# Shaping a nanobody against a Lachnospiraceae transcriptional regulator

The target is a transcriptional regulatory protein from Lachnospiraceae, and the binder is a 125-residue nanobody.

Target sequence: MYKAIIVDDNAPVAEINREYLMKCGEFEVTAMFKDGFEAMEYLKNNSVDLAILDVYMPKMDGMQMLHKLRALHNPVSVIMITAANDLMVIESSLNSGIIDYIIKPFSFERFSSAIEKFKKRAGFMKENKAERLTQTKLDKLLESHIEASENEPLEKGLNKKTLETVYTWLTEHPKDRVTCENLSGQLKLSKVTIRRYMNYLIGEGKVQSTVDYETGGRPSIIYQLK

Starting nanobody: QVQLQESGGGLVQPGGSLRLSCAASGLTFDIYAMGWFRQAPGKEREFVAMILGSGSYTDYADSVKGRFTISRDNGKNTVYLQMDSLKPEDTAVYYCAANNFASDYFRRASGYSSWGQGTQVTVSS

The site combines a helical stretch of the target, from A11 to K23, with the segment from K104 to F108. The nanobody meets it with all three binding loops, CDR1, CDR2 and CDR3. Numbering runs sequentially along each chain and follows no antibody scheme. Nothing here is measured: every structure and outcome is a prediction.

Each round mutates the running best, initially the starting nanobody. Mutations always refer to the binder. Both chains begin with an F106, so keep the two apart.

## 1. F101V, A102G and D104V

In CDR3, F101 rests on target F106 and S107. A102 touches target I16 and F106 and forms a backbone hydrogen bond with the latter. D104 hydrogen-bonds to target N10 and makes a salt bridge with K104.

When you put these mutations into the binder, predicted affinity falls sharply, so we discard them. The variant has no reliable placement on the target. Lost nonpolar surface, a more flexible backbone and the missing charge could each contribute.

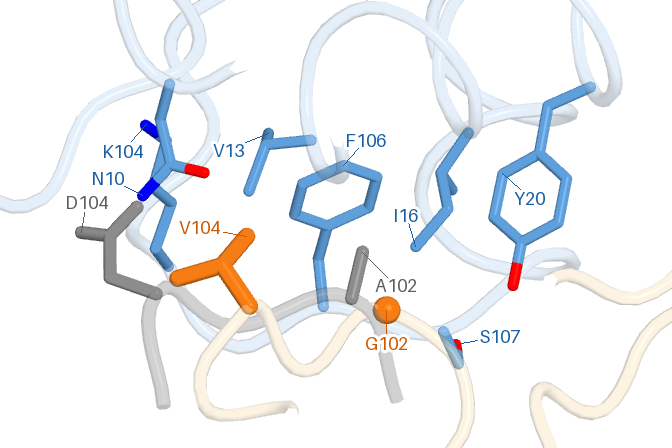
A102G and D104V near target N10, I16, K104 and F106, with old side chains gray, new ones orange and target residues blue. Each close-up shows one of several predicted models, with close polar atoms joined by dashes; the description keeps to bonds found in a majority of the models.

## 2. S54T and F106L

S54, in CDR2, hydrogen-bonds to target E19. The binder's F106, in CDR3, lies against target P12 and I16.

This variant has higher predicted affinity and becomes the running best. T54 keeps the hydrogen bond, while L106 only grazes its partners. These contacts do not explain the gain, and we cannot credit either mutation alone.

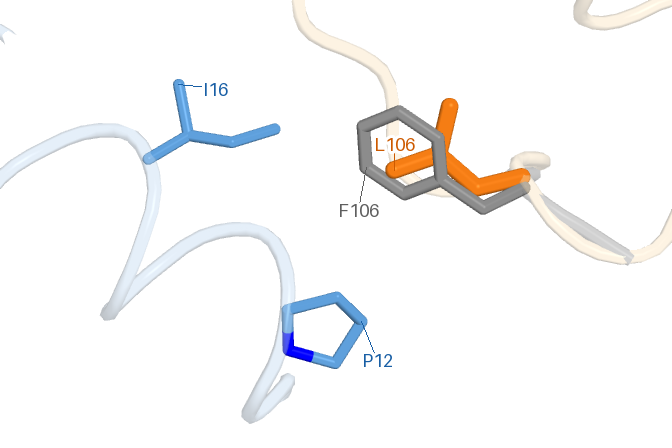
F106L beside target P12 and I16.

## 3. I31L, T54S and F101M

I31, in CDR1, leans on target K23. T54 hydrogen-bonds to target E19, and F101 covers target F106 and S107.

Affinity is expected to rise above the running best, and all three mutations carry forward. L31 now also reaches target F108, M101 adds target P105, and the restored S54 still bonds to E19. Broader nonpolar contact plausibly helps, though the individual shares are unknown.

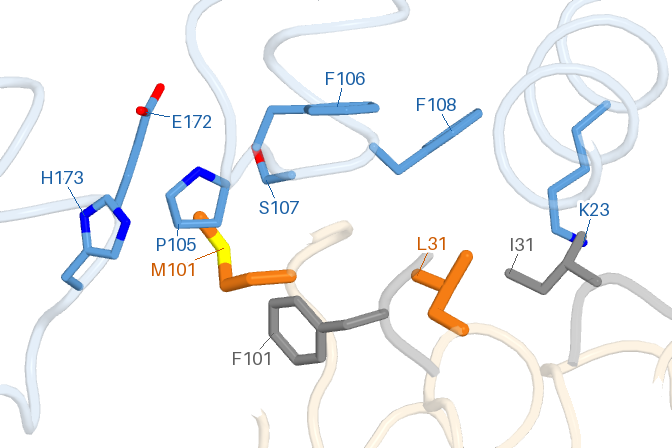
F101M and I31L with target K23, P105, F106, S107 and F108.

## 4. L52Y, G53Y and N100S

L52 sits against target P12, E15 and I16. G53 just brushes target E19, and N100 lightly touches target Y20, F106 and S107.

These mutations greatly weaken predicted binding, and we drop them. No dependable binding position emerges. Two adjacent tyrosines may crowd the helix, but N100S could also matter.

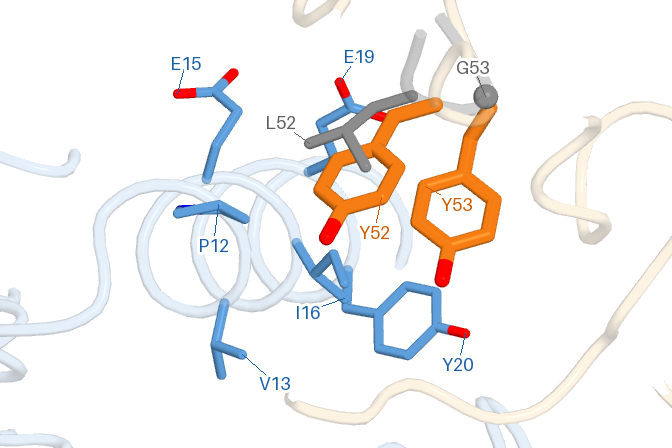
L52Y and G53Y near target P12, E15, I16 and E19.

## 5. G53N, S54R and A102I

G53 skims target E19, S54 hydrogen-bonds to it, and A102 contacts target I16 and F106.

Predicted binding is essentially unchanged, so the running best stands. N53 reaches target I16, and I102 adds target V13 and Y20. R54 lies against E19 without the hydrogen bond. Gains and losses may cancel.

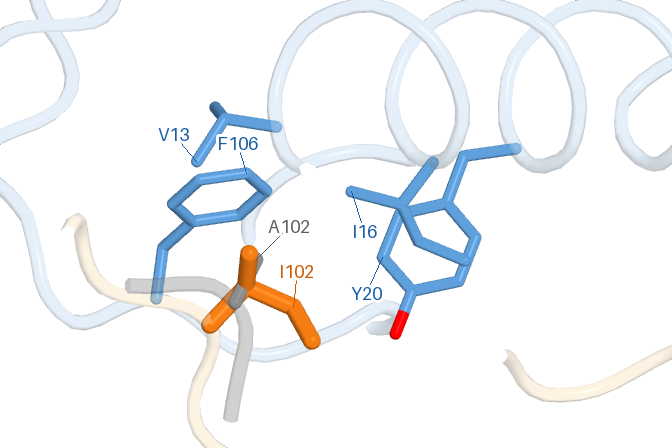
A102I among target V13, I16, Y20 and F106.

## 6. M101V, A102W and D104V

M101 spans target P105 to S107, and A102 meets target I16 and F106. D104 bonds to target N10 and K104, close to the like-charged D8.

With these mutations in the binder, computed affinity drops steeply, and none is kept. The complex has no trustworthy arrangement. As in round 1, valines occupy 101 and 104, which makes them suspects, although tryptophan may also be too bulky.

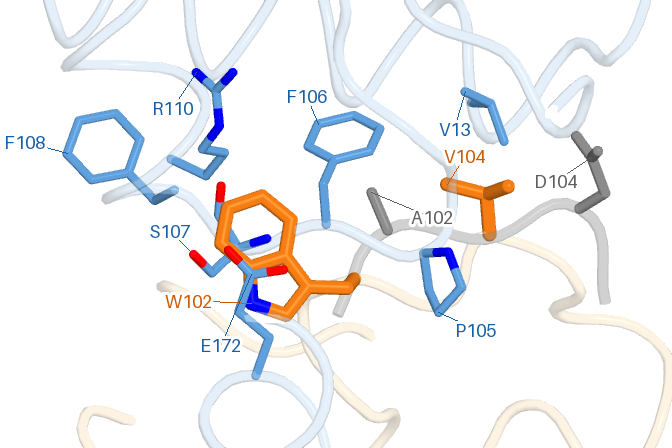
A102W and D104V with target V13, P105, F106 and S107.

## 7. A102F

A102 offers only a methyl side chain to the patch around target I16 and F106.

The variant's predicted affinity is higher, making it the running best. F102 retains the backbone hydrogen bond and adds target Y20. Elsewhere, L31 gains a backbone hydrogen bond to Y20, while D104 loses one bond to target N10. The ring probably fills a hydrophobic space that alanine leaves open.

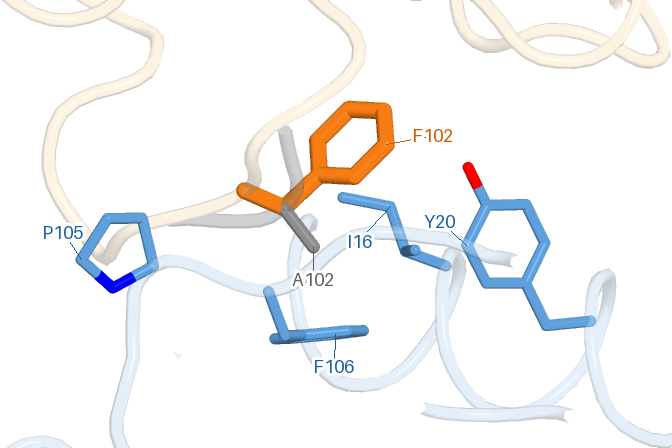
A102F with target I16, Y20, P105 and F106.

## 8. N100E

N100 makes only glancing contact with target F106, S107 and F108.

Affinity is predicted to sink below the running best, so asparagine stays. E100 is similarly peripheral, brushing target Y20, F106 and S107. The contacts give no clear reason, though a charge without a partner may be costly here.

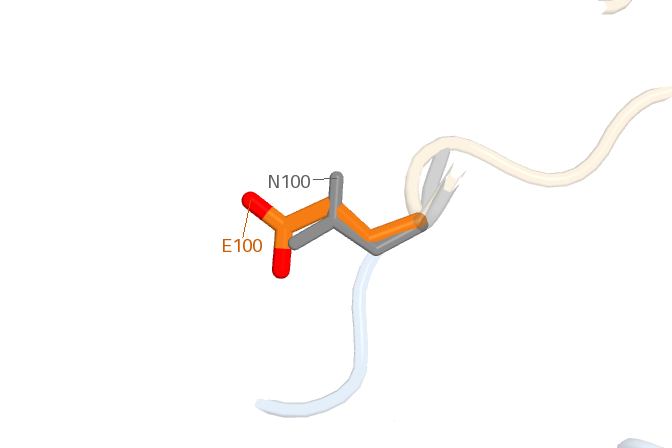
N100E, with no target residue close enough to draw.

## 9. L106F

The binder's L106 scarcely reaches target P12 and I16.

Restoring phenylalanine strengthens predicted binding, and we carry it forward. The ring settles against target P12, V13 and I16, likely covering this nonpolar surface better. Round 2's gain may therefore have come despite F106L, although the surrounding design has since changed.

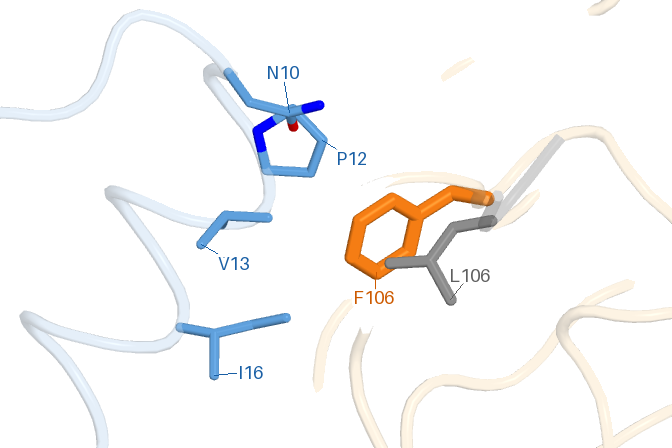
L106F with target N10, P12, V13 and I16.

## 10. L31N, S56D and S103T

L31 nestles against target Y20, K23 and F108. S56 hydrogen-bonds to target E15 and E19, and S103 grazes target V13, K104 and P105.

Predicted binding is much weaker, and the running best remains. The variant cannot be placed with any certainty. Polar asparagine may suit the aromatic patch poorly, and aspartate brings negative charge toward two glutamates, but this round cannot separate the causes.

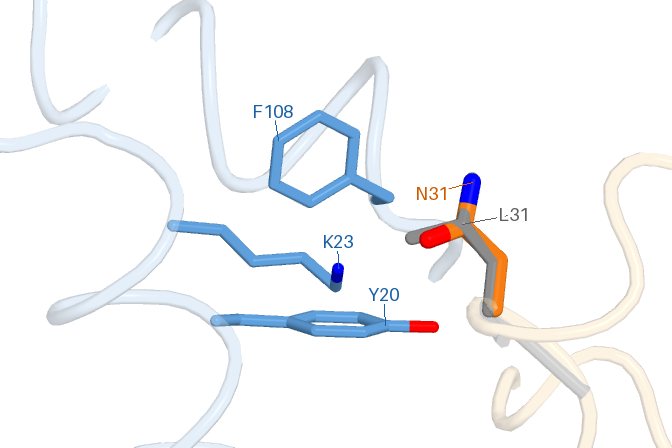
L31N near target Y20, K23 and F108.

## 11. G53V

G53, lacking a side chain, makes minimal contact with target E19.

When you put valine here, predicted affinity holds, and we keep glycine. V53 contacts target I16 and E19, but other contacts disappear: S54's packing with E19, D104's with target K104, and binder F106's with I16. The added surface seems to be offset elsewhere.

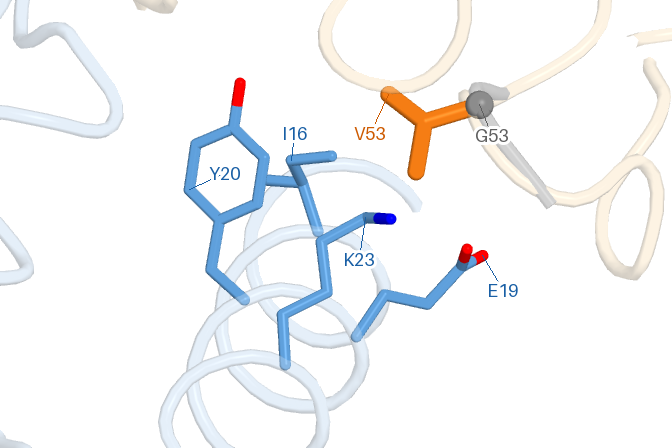
G53V with target I16, E19, Y20 and K23.

## 12. Y57I

Y57, in CDR2, lies across target A11, P12 and E15.

Computed affinity is far lower than for the running best, so tyrosine stays. No credible docked position remains. Aromatic rings often stack well on proline, and branched isoleucine probably cannot replace that flat face.

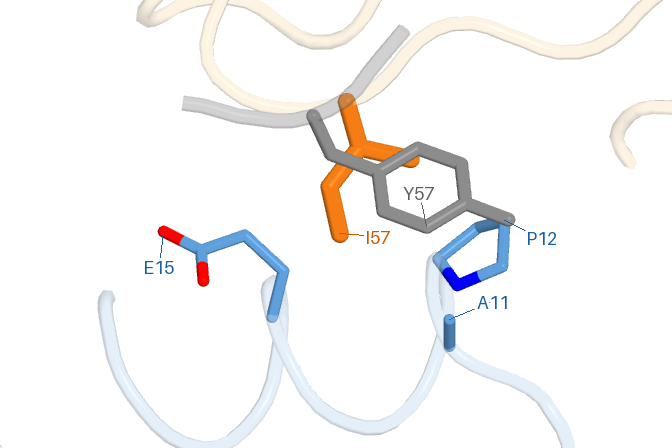
Y57I beside target A11, P12 and E15.

## 13. Y57W

We start again from Y57 and its contacts with target A11, P12 and E15.

Affinity is expected to stay level with the running best, which we retain. W57 keeps A11 and P12 but loses E15. Read with round 12, this suggests that the aromatic face matters more than tyrosine's hydroxyl.

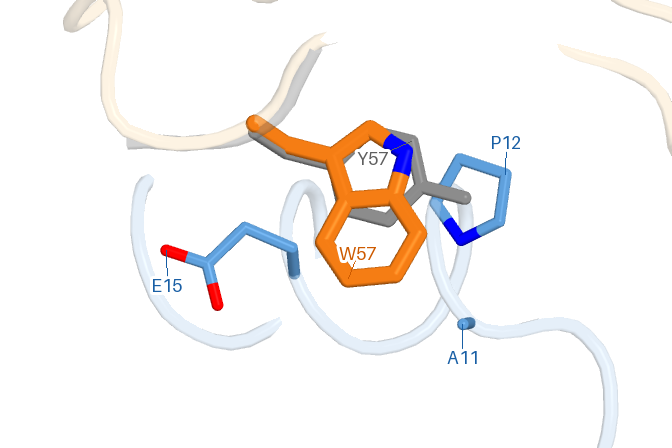
Y57W beside target A11, P12 and E15.

## 14. S56D

The hydroxyl of S56 can donate hydrogen bonds, and this residue bonds to target E15 and E19.

The mutation leaves predicted binding about as it is, and is not adopted. D56 has no lasting target contact, so the serine's bonds appear dispensable. Round 10's loss thus more likely involves L31N, S103T or the combination.

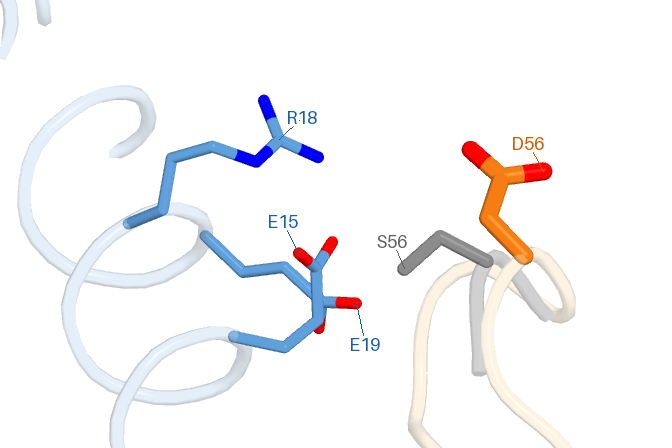
S56D near target E15, R18 and E19.

## 15. A109L

A109, in CDR3, has no persistent contact with the target.

Predicted binding weakens severely, so alanine stays. The variant finds no convincing position, and interface contacts cannot explain why. Leucine may disturb how CDR3 folds against the nanobody's body.

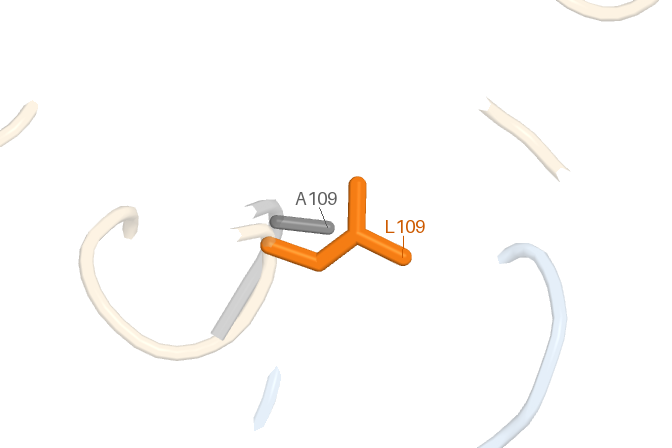
A109L, with no target residue close enough to draw.

## 16. F102V

F102 lies against target I16, Y20 and F106, with a backbone hydrogen bond to the last.

With valine in its place, predicted affinity falls, and we keep phenylalanine. V102 retains the same partners and backbone bond. D104 regains a bond to target N10, but S54 loses its backbone bond to target E19 and binder F106 loses target V13. As with alanine, a smaller side chain probably fills the space less completely.

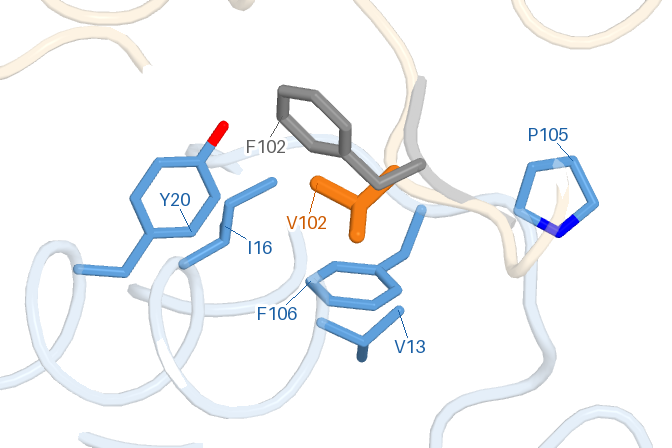
F102V among target V13, I16, Y20 and F106.

## 17. G53D and S103K

G53 lightly touches target E19, and S103 skirts target V13, K104 and P105.

Affinity is computed to be far below the running best, and both mutations are dropped. The binding arrangement is uncertain. Each may bring like charges together, D53 near target E19 and K103 near target K104, but neither is tested alone.

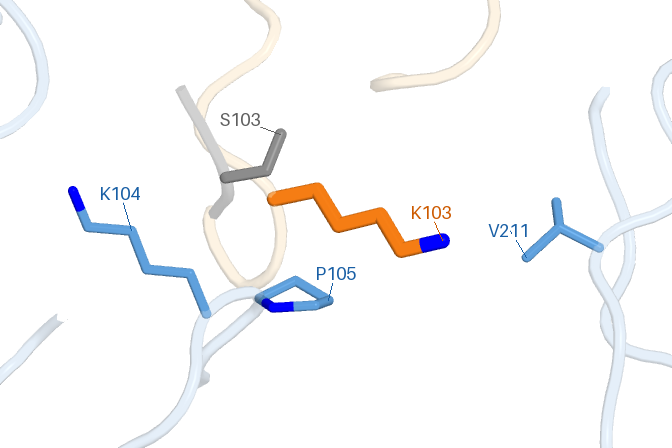
S103K near target K104 and P105.

## What this target wants

The overall best is the design from round 9, which differs from the start by I31L, F101M and A102F. Its predicted binding is far stronger, and its interface is modelled with confidence.

Final nanobody: QVQLQESGGGLVQPGGSLRLSCAASGLTFDLYAMGWFRQAPGKEREFVAMILGSGSYTDYADSVKGRFTISRDNGKNTVYLQMDSLKPEDTAVYYCAANNMFSDYFRRASGYSSWGQGTQVTVSS

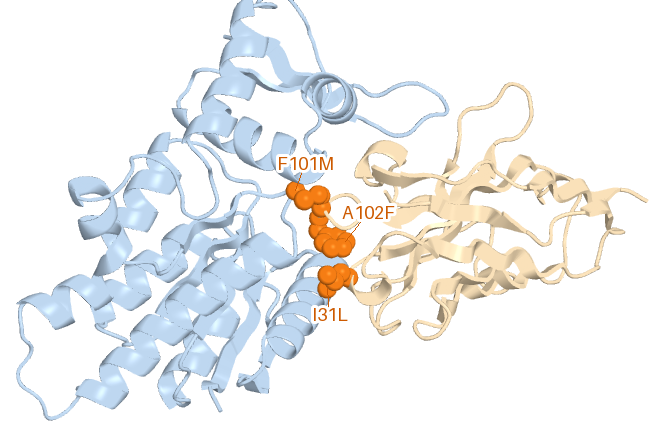
The whole final complex, with the target pale blue, the binder pale orange and side chains that differ from the start as orange spheres.

The predictions favor aromatic side chains at three binder positions: phenylalanine at 102 against target I16, Y20 and F106, phenylalanine at 106 over target P12, V13 and I16, and tyrosine or tryptophan at 57 on target A11 and P12. Nonpolar L31, L52 and M101 extend this surface, though none is tested alone.

Polar contacts frame that core. Binder D30 pairs with target K23, D104 with target K104, and S54 with target E19, while residue 102 bonds backbone to backbone with target F106. Their separate contributions are unknown. Positions 53 and 56 tolerate valine and aspartate respectively, without a predicted gain.

The predictions argue against smaller aliphatic replacements for the three rings, glutamate at 100 and leucine at 109. With less certainty, they also discourage valines at 101 and 104, paired tyrosines at 52 and 53, and the combination of aspartate at 53 with lysine at 103.